# Side-chain changes at the interface of a minibinder with a DUF3783 domain-containing protein

The target was a DUF3783 domain-containing protein from Eubacteriales.

Target sequence: MSNNKLMLIYGFEEKEKDFLDKIILELNLPSYKIIEKTMGNMTLRDIINGLKIETYNQYIPDEKVILFNNFSDEEVNAAVKAIRSNKELKPILAVVTPTSINWEFHTLLEHLLEERKQAQKYIKQKNK

Starting minibinder: QKKYSLGYIPEKPPYEEVLKIIEKLPGMKKLLKKLRKKIKKGKSIVEYTDLPEEVFREFRRNLQ

Co-folded model of the target and the binder:
Amino acid sequence: MSNNKLMLIYGFEEKEKDFLDKIILELNLPSYKIIEKTMGNMTLRDIINGLKIETYNQYIPDEKVILFNNFSDEEVNAAVKAIRSNKELKPILAVVTPTSINWEFHTLLEHLLEERKQAQKYIKQKNK
Amino acid sequence: QKKYSLGYIPEKPPYEEVLKIIEKLPGMKKLLKKLRKKIKKGKSIVEYTDLPEEVFREFRRNLQ
């Protein structure tokens, strides 16, 4: 169950899901499950295993996220390149790790946002 | 390695990490020369989508 090949997506609009559906079909990638805001206190493990517990009522940022679970190296590479070729869609991309699979989604999102912020700060420093 | 223990995939990975990987891979001398030249000119940005698959794969191995 936790070894299922799938993406977890959060914050996507219908047109953006259509784009992902096209990529999945063209590249023969594993499909996705949707994380809703009300699932914010679920661990990634429980979400991957197909549970849907919609009890979270706290704020979660309006960010877009894709998490790759149990993708091969080739699958991650193909997916990341295809997604990032669309310059109008800039979701946070991450792989599910032995650490993050045990984290509640709301907490994971906060830390991923901090990682992106630090990565952007590094880029700005190198441009000067 | 522990920097991205939550699996984050940066859009523009640090060029130092990219260079370390490319130095270890066979057949990458031309790319390495090109990147070093860009860095000397102050252009230290490398896009994930511009990397050869071998480099990208190896960088992802270091996320775990």

All structures were generated by a model, and the effects on binding were predicted from those interfaces rather than measured.

## The N-terminal loop, position 42 and helix 3

The first trial, Y8E/P10E/R60Q, was predicted to impair binding. In the starting binder, loop residue Tyr8 lay against target Ile92, Leu112, Glu115 and Arg116, and the Pro10 backbone hydrogen-bonded to target Arg84. Binder Arg60, in helix 3, formed a salt bridge with target Asp73. The variant could not be placed reliably, so its contacts were unknown. Glutamate probably suited the partly hydrophobic site of Tyr8 poorly, but any of the mutations could have contributed. The starting design remained the running best.

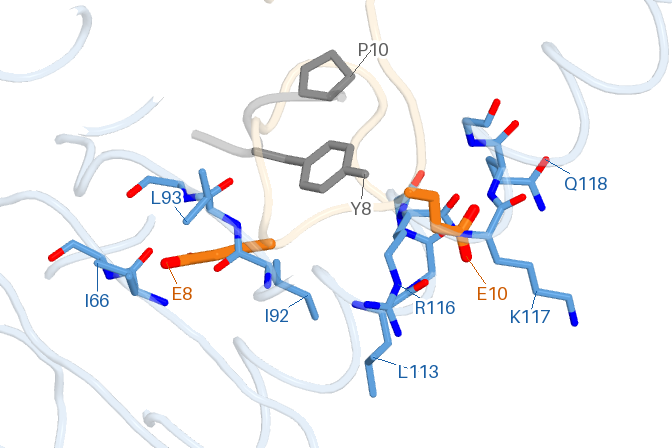
Y8E/P10E laid onto the earlier pose near target Ile92, Glu115 and Arg116, with old side chains in gray, new ones in orange and target residues in blue. These views use one predicted model apiece and draw its polar contacts as dashes; the text follows the consensus of the predictions, so the two can differ.

In trial 2, L6V was predicted to be tolerated, with too little change to displace the running best. Binder Leu6 had reached from the loop to target Thr99, Ser100, Trp103, Leu108 and His111. Valine gave up Thr99 and Ser100 but met Leu112 and Glu115, suggesting that a shorter nonpolar side chain could make a roughly even exchange.

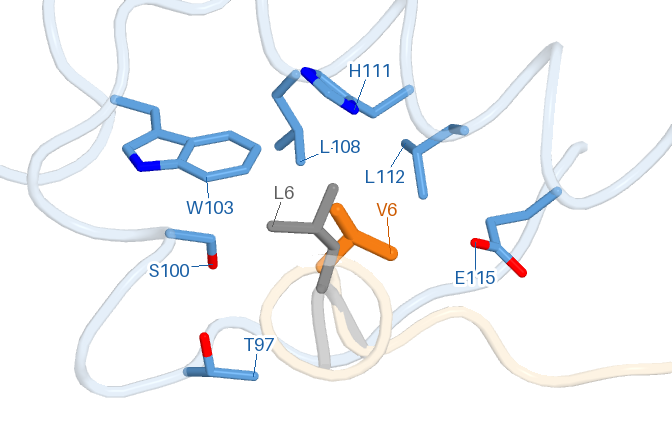
L6V among target Trp103, Leu108, His111, Leu112 and Glu115.

G42E, in trial 3, left computed binding about the same and was not retained. Neither glycine nor glutamate at this loop position made lasting contact with the target, which probably explained why the added charge mattered so little.

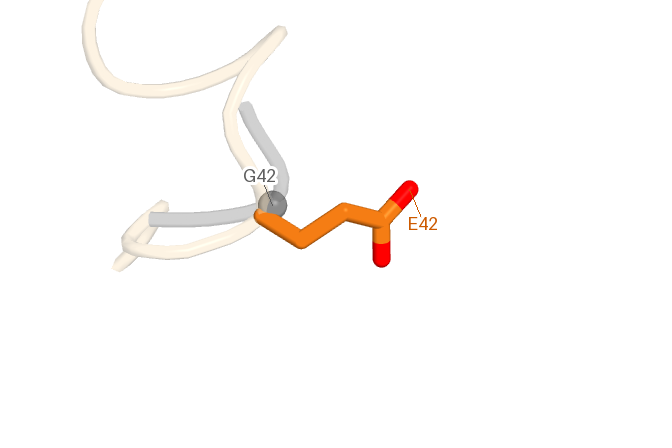
G42E, with the old binder laid onto the new pose and no target residue near enough to be drawn.

Trial 4, Y4F/R60Y, was predicted to improve binding and became the running best. Binder Tyr60 lacked the arginine's salt bridge, but it still rested on target Asp73 and Val76, reached Val95 and hydrogen-bonded to the backbone of Phe71. An aromatic ring plausibly suited these valines better than a charged group did. In the binder's loop, Phe4 lost the contact that tyrosine had made with target Glu115. Position 60 thus seemed the likelier source of the gain, although this trial did not separate the two.

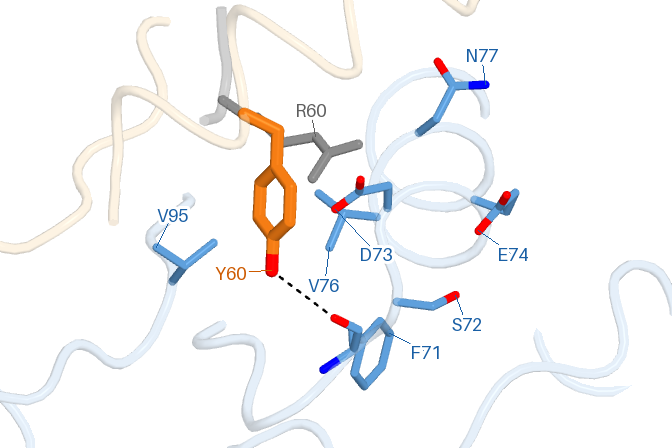
R60Y beside target Phe71, Asp73, Val76 and Val95.

## The loop around Ile9 and the chain ends

With L6H/I9D/Y60V, in trial 5, computed binding went down sharply. Binder Ile9 had occupied a hydrophobic patch formed by target Phe68, Val80, Leu93 and Ala94, pairing its backbone with that of Leu93. Aspartate would be costly to bury there. The variant also put a polar ring where binder Leu6 had met target Trp103 and Leu108, and removed the ring of Tyr60. No dependable model of the complex emerged, and the loss could not be apportioned.

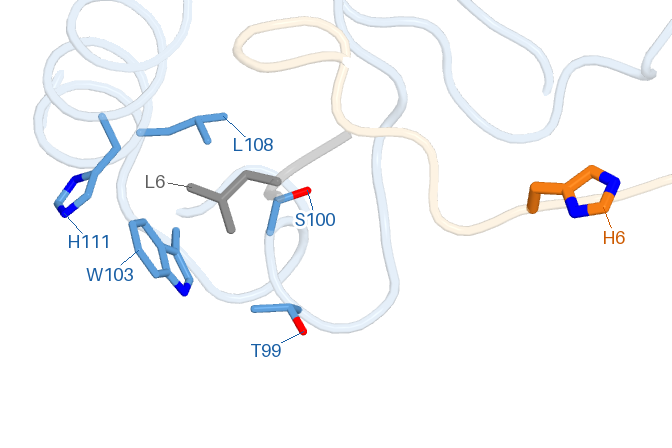
L6H laid onto the earlier pose, near target Trp103, Leu108 and His111.

The single mutation Q64I, in trial 6, was predicted to be advantageous and was carried forward. At the binder's C terminus, glutamine and isoleucine alike only grazed target Val95, so the contacts did not explain the gain.

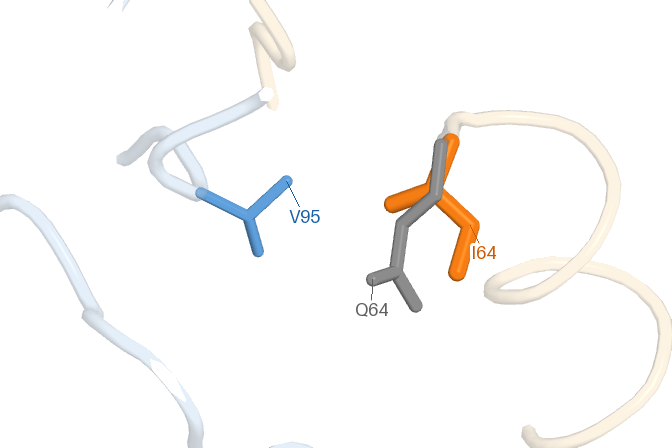
Q64I next to target Val95.

Trial 7 combined L6T/I9V/E11K and was predicted to be severely damaging, leaving the binder's placement uncertain. In the running best, loop residue Glu11 touched target Arg84 and formed a salt bridge with Lys90, so lysine may have been repelled. Valine shortened the binder side chain facing target Phe68, while threonine brought a hydroxyl to the site beside target Trp103 and Leu108. Each was a plausible cost.

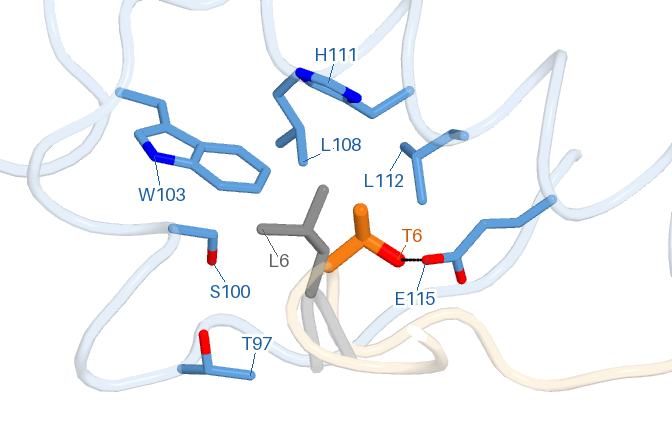
L6T with target Ser100, Trp103, Leu108 and His111.

I9Y/P10Q, in trial 8, was predicted to impair binding greatly, and no trustworthy bound arrangement was found. Tyrosine may have been too bulky for the patch around target Phe68 and Leu93 that had held isoleucine. Binder Pro10 had bonded to target Arg84 through its backbone, so replacing it perhaps mattered through the stiffness of the loop.

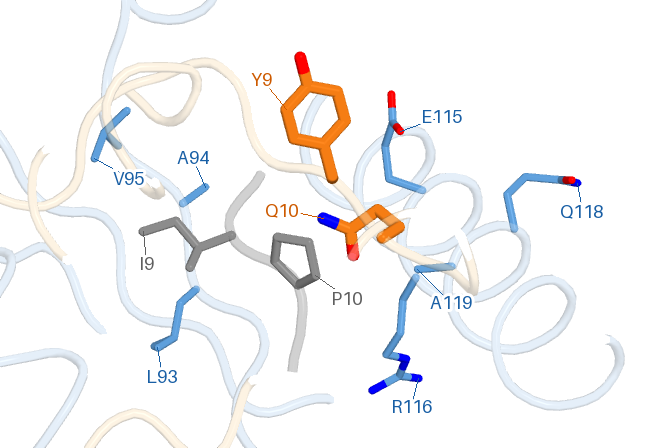
I9Y/P10Q superposed on the earlier pose, near target Leu93, Ala94, Val95 and Glu115.

In trial 9, K2P/L6A/R57K made computed binding go up, and all three mutations entered the running best. Binder Pro2 met target Tyr122, whereas lysine had held no steady contact. In helix 3, Lys57 stayed against target Asp73 and added a salt bridge to Glu74. Binder Ala6 kept target Trp103 and His111, exchanged Ser100 and Leu108 for Leu112, and hydrogen-bonded through its backbone to Glu115.

The backbones of binder Ser5 and Tyr8 also gained bonds to target Glu115, while those of binder Ile9 and Pro10 released target Arg84. The small alanine may have let the loop settle closer to the helix carrying Glu115, although its contribution was not isolated.

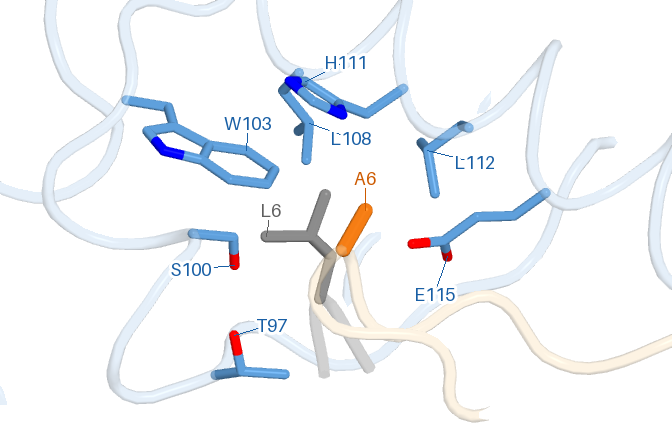
L6A among target Trp103, His111, Leu112 and Glu115.

## Helix 3 and the loop preceding it

Trial 10, the reversion Y60R, was predicted to be strongly damaging. Arginine recovered its salt bridge with target Asp73 but lost the tyrosine's packing against Asp73, Val76 and Val95. Binder Ile9 also lost target Val95, and binder Tyr48 lost target Val80. Because the mutation stood alone, it supported the inference that covering this largely nonpolar surface was worth more than pairing charges at its edge.

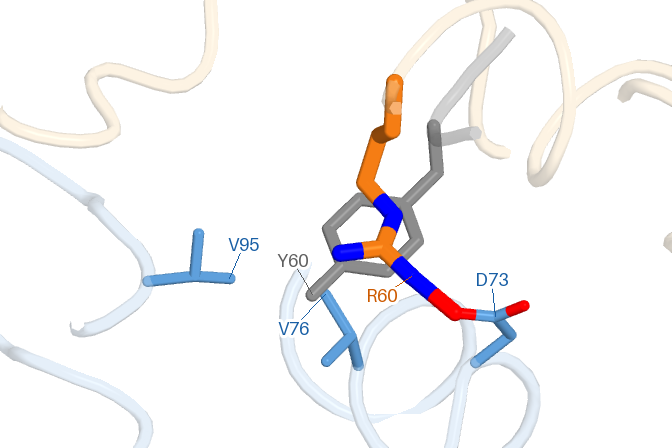
Y60R facing target Asp73, Val76 and Val95.

After E17M/F56K, in trial 11, computed binding fell steeply. Phe56 of helix 3 had covered target Val76, Asn77 and Val80, whereas lysine touched only Asn77, as might be expected of a charged residue beside valines. In helix 1, methionine lost both the hydrogen bond and the packing that binder Glu17 had made with target Tyr122. Either loss could have mattered.

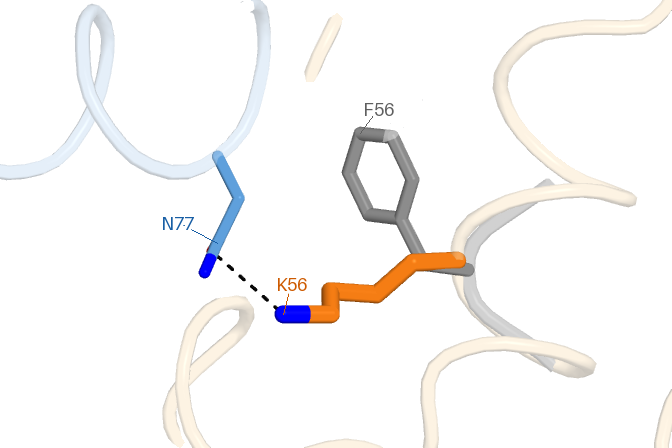
F56K near target Asn77, with the old binder laid onto the new pose.

Trial 12, F4K/S44T/Y60H, was predicted to impair binding markedly. The smaller, more polar ring of binder His60 kept target Val76 but no longer covered Asp73 or Val95. Binder Phe4 had by then come to rest on target Glu115 and Ala119, whereas lysine only brushed Thr97 and Glu115. Loop residue Thr44 gained contact with target Lys126 and a hydrogen bond to Asn127, evidently too little to compensate.

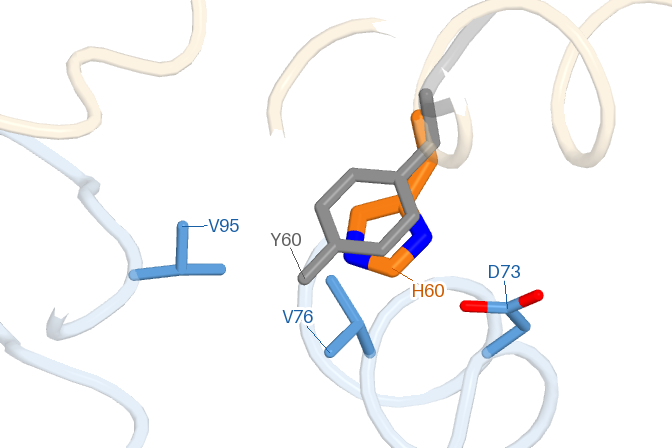
Y60H beside target Asp73, Val76 and Val95.

Y48L alone, in trial 13, was predicted to be highly damaging. Binder Tyr48 had leaned from its loop onto target Val80, while leucine found no stable partner. Binder Phe56 also lost Val80, and the backbone of binder Leu51 lost its hydrogen bond to target Lys81. Hydrophobicity therefore seemed insufficient here, and the longer aromatic side chain may have helped to seat its neighbours.

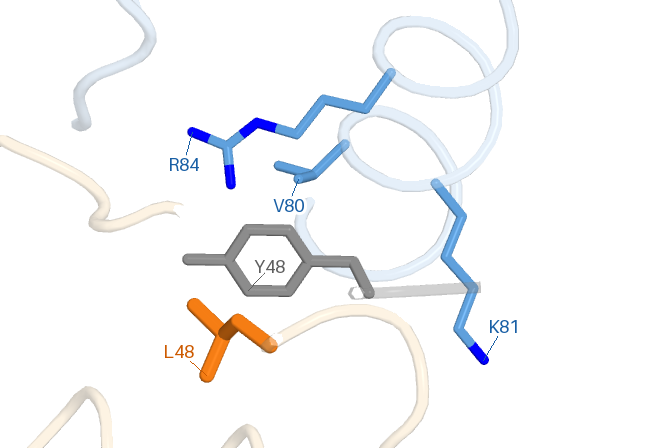
Y48L near target Val80, Lys81 and Arg84.

Trial 14 introduced Q1V/K57N/R61E, and computed binding went far down. In helix 3, Lys57 and Arg61 had formed salt bridges with target Glu74 and Asp73, respectively, and neither replacement held any contact. Removing positive charge opposite this acidic pair, while adding negative charge, was a likely cause. However, binder Val1 also lost the glutamine's contact with target Tyr122.

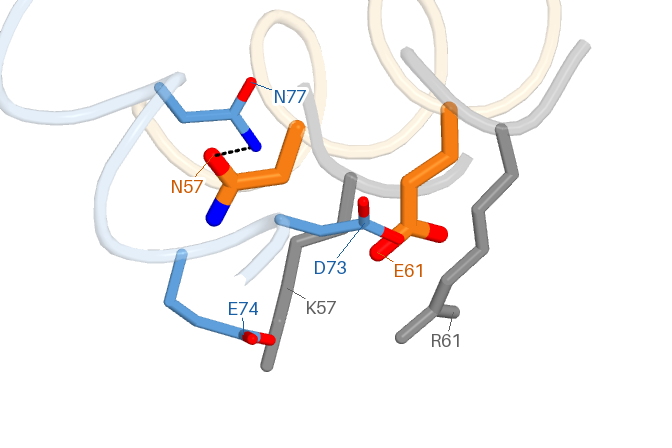
K57N/R61E opposite target Asp73, Glu74 and Asn77.

Q1I/K57R/Y60F, in trial 15, was predicted to impair binding. Binder Phe60 preserved the contacts with target Val76 and Val95 but lost Asp73, and binder Arg57 kept target Asp73 but lost the salt bridge to Glu74. Binder Ile1 remained against target Tyr122 and added a backbone hydrogen bond to it. Continued cover of the valines may have been why the decline was smaller than in the variants carrying Y60R or Y60H.

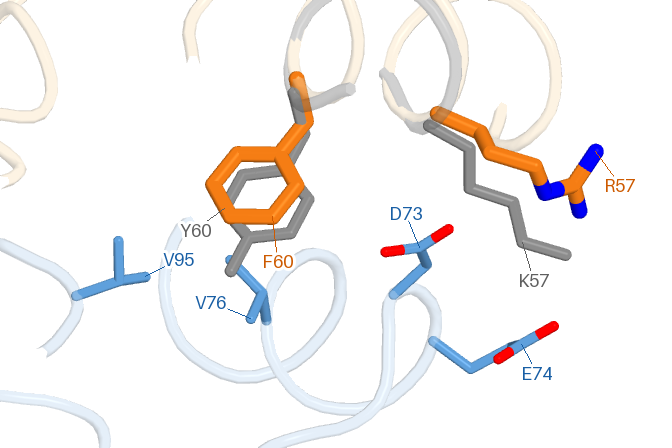
K57R/Y60F with target Asp73, Glu74, Val76 and Val95.

In trial 16, P2K/F4Y/Y60R restored three starting residues and was predicted to be very damaging. Binder Lys2 lost target Tyr122, and binder Tyr4 kept target Glu115 but not Ala119. Arg60 again traded the ring's packing for a salt bridge to target Asp73, a mutation that had caused a large predicted loss by itself. As in trials 10 to 14, the backbone bonds from binder Ile9 and Pro10 to target Arg84 returned without rescuing the design.

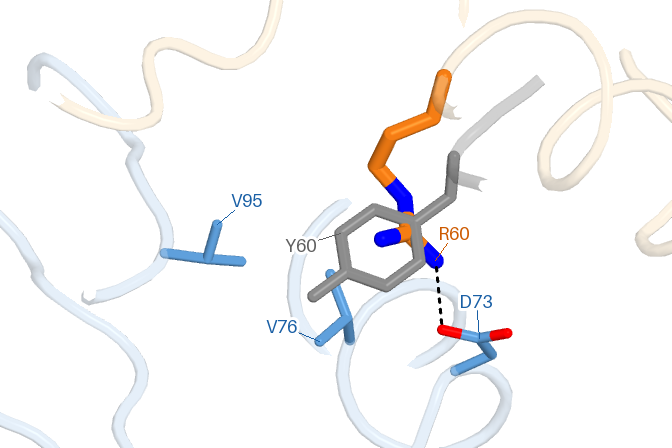
Y60R alongside target Asp73, Val76 and Val95.

## The C terminus and the site of Tyr8

With I64Y, in trial 17, computed binding went down. The binder's terminal isoleucine had lightly touched target Val95, and tyrosine made no persistent contact. The ring may have fitted less well, but so faint a contact offered only a weak explanation.

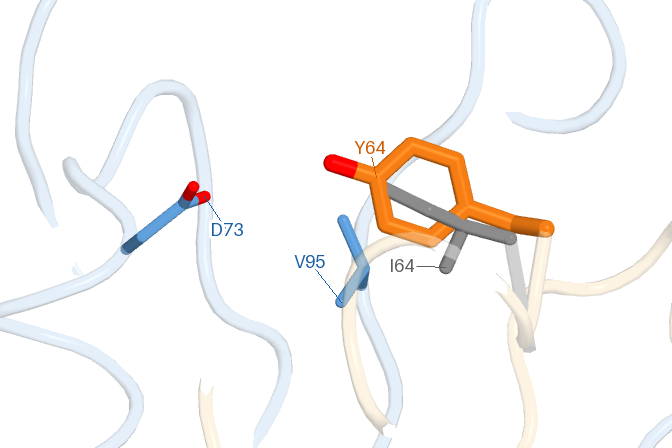
I64Y near target Asp73 and Val95.

Trial 18, Y8P/Y48T, was predicted to impair binding severely and gave no reliable complex. Binder Tyr8 had lain against target Ile92, Glu115, Arg116 and Ala119, with a backbone hydrogen bond to Glu115. Proline, lacking both the aromatic ring and a backbone amide hydrogen, probably could not replace it. The variant also removed binder Tyr48 from beside target Val80, and replacing that residue had already been costly alone.

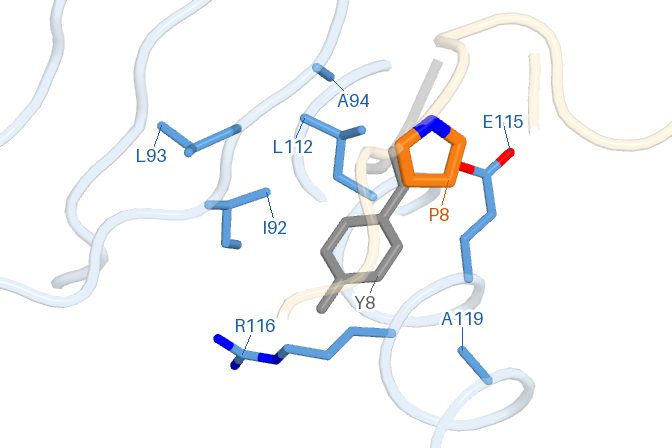
Y8P among target Ile92, Glu115, Arg116 and Ala119.

S5W/Y8I, in trial 19, sent computed binding sharply down, and the variant's position on the target was unresolved. The backbone of binder Ser5 had bonded to target Thr97 and Glu115, an approach that tryptophan might have obstructed. Branched isoleucine may also have failed to span the surface from target Ile92 to Ala119 as tyrosine had. The two effects could not be separated.

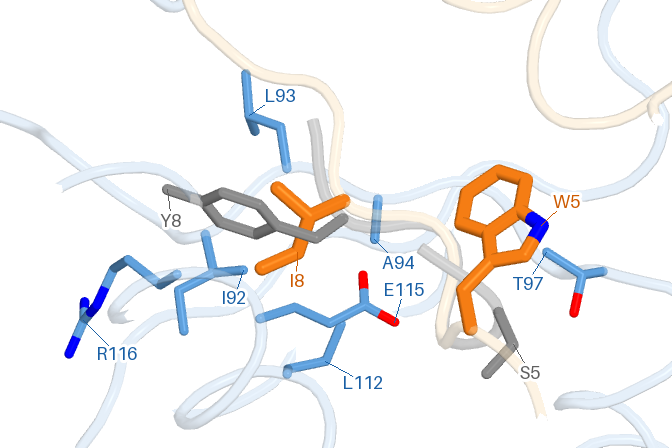
S5W/Y8I near target Ile92, Thr97, Glu115 and Arg116.

## The interface as a whole

The best design overall came from trial 9. It carried K2P/Y4F/L6A/R57K/R60Y/Q64I and was predicted to bind far better than the starting design, through a confidently modelled interface.

Final sequence: QPKFSAGYIPEKPPYEEVLKIIEKLPGMKKLLKKLRKKIKKGKSIVEYTDLPEEVFKEFYRNLI

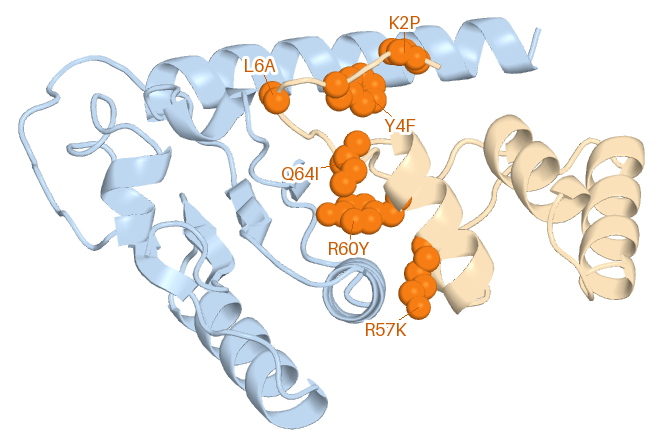
The final complex, with the target in pale blue, the binder in pale orange and side chains that differ from the start as orange spheres.

The predictions favored aromatic cover for target Val76, Val80 and Val95. Single mutations gave the firmest support to binder Tyr60 and Tyr48, with less direct evidence for Phe56. Nearby, the favored design set binder Lys57 and Arg61 against target Glu74 and Asp73, and isoleucine was preferred to glutamine or tyrosine at binder position 64.

In the binder's N-terminal loop, the predictions favored a close backbone approach by Ser5 and Gly7, a nonpolar residue at position 6 that could be as small as alanine, tyrosine at 8 and isoleucine at 9. Binder Pro2 and Glu17 added contact with target Tyr122. These preferences rested mostly on modelled contacts and combined mutations, and were less certain.

The predictions disfavored variants that put charge on the hydrophobic patches, changed the size of binder Ile9, removed the rings at binder positions 8, 48, 56 or 60, or stripped positive charge from the face of helix 3 opposite the target's acidic pair.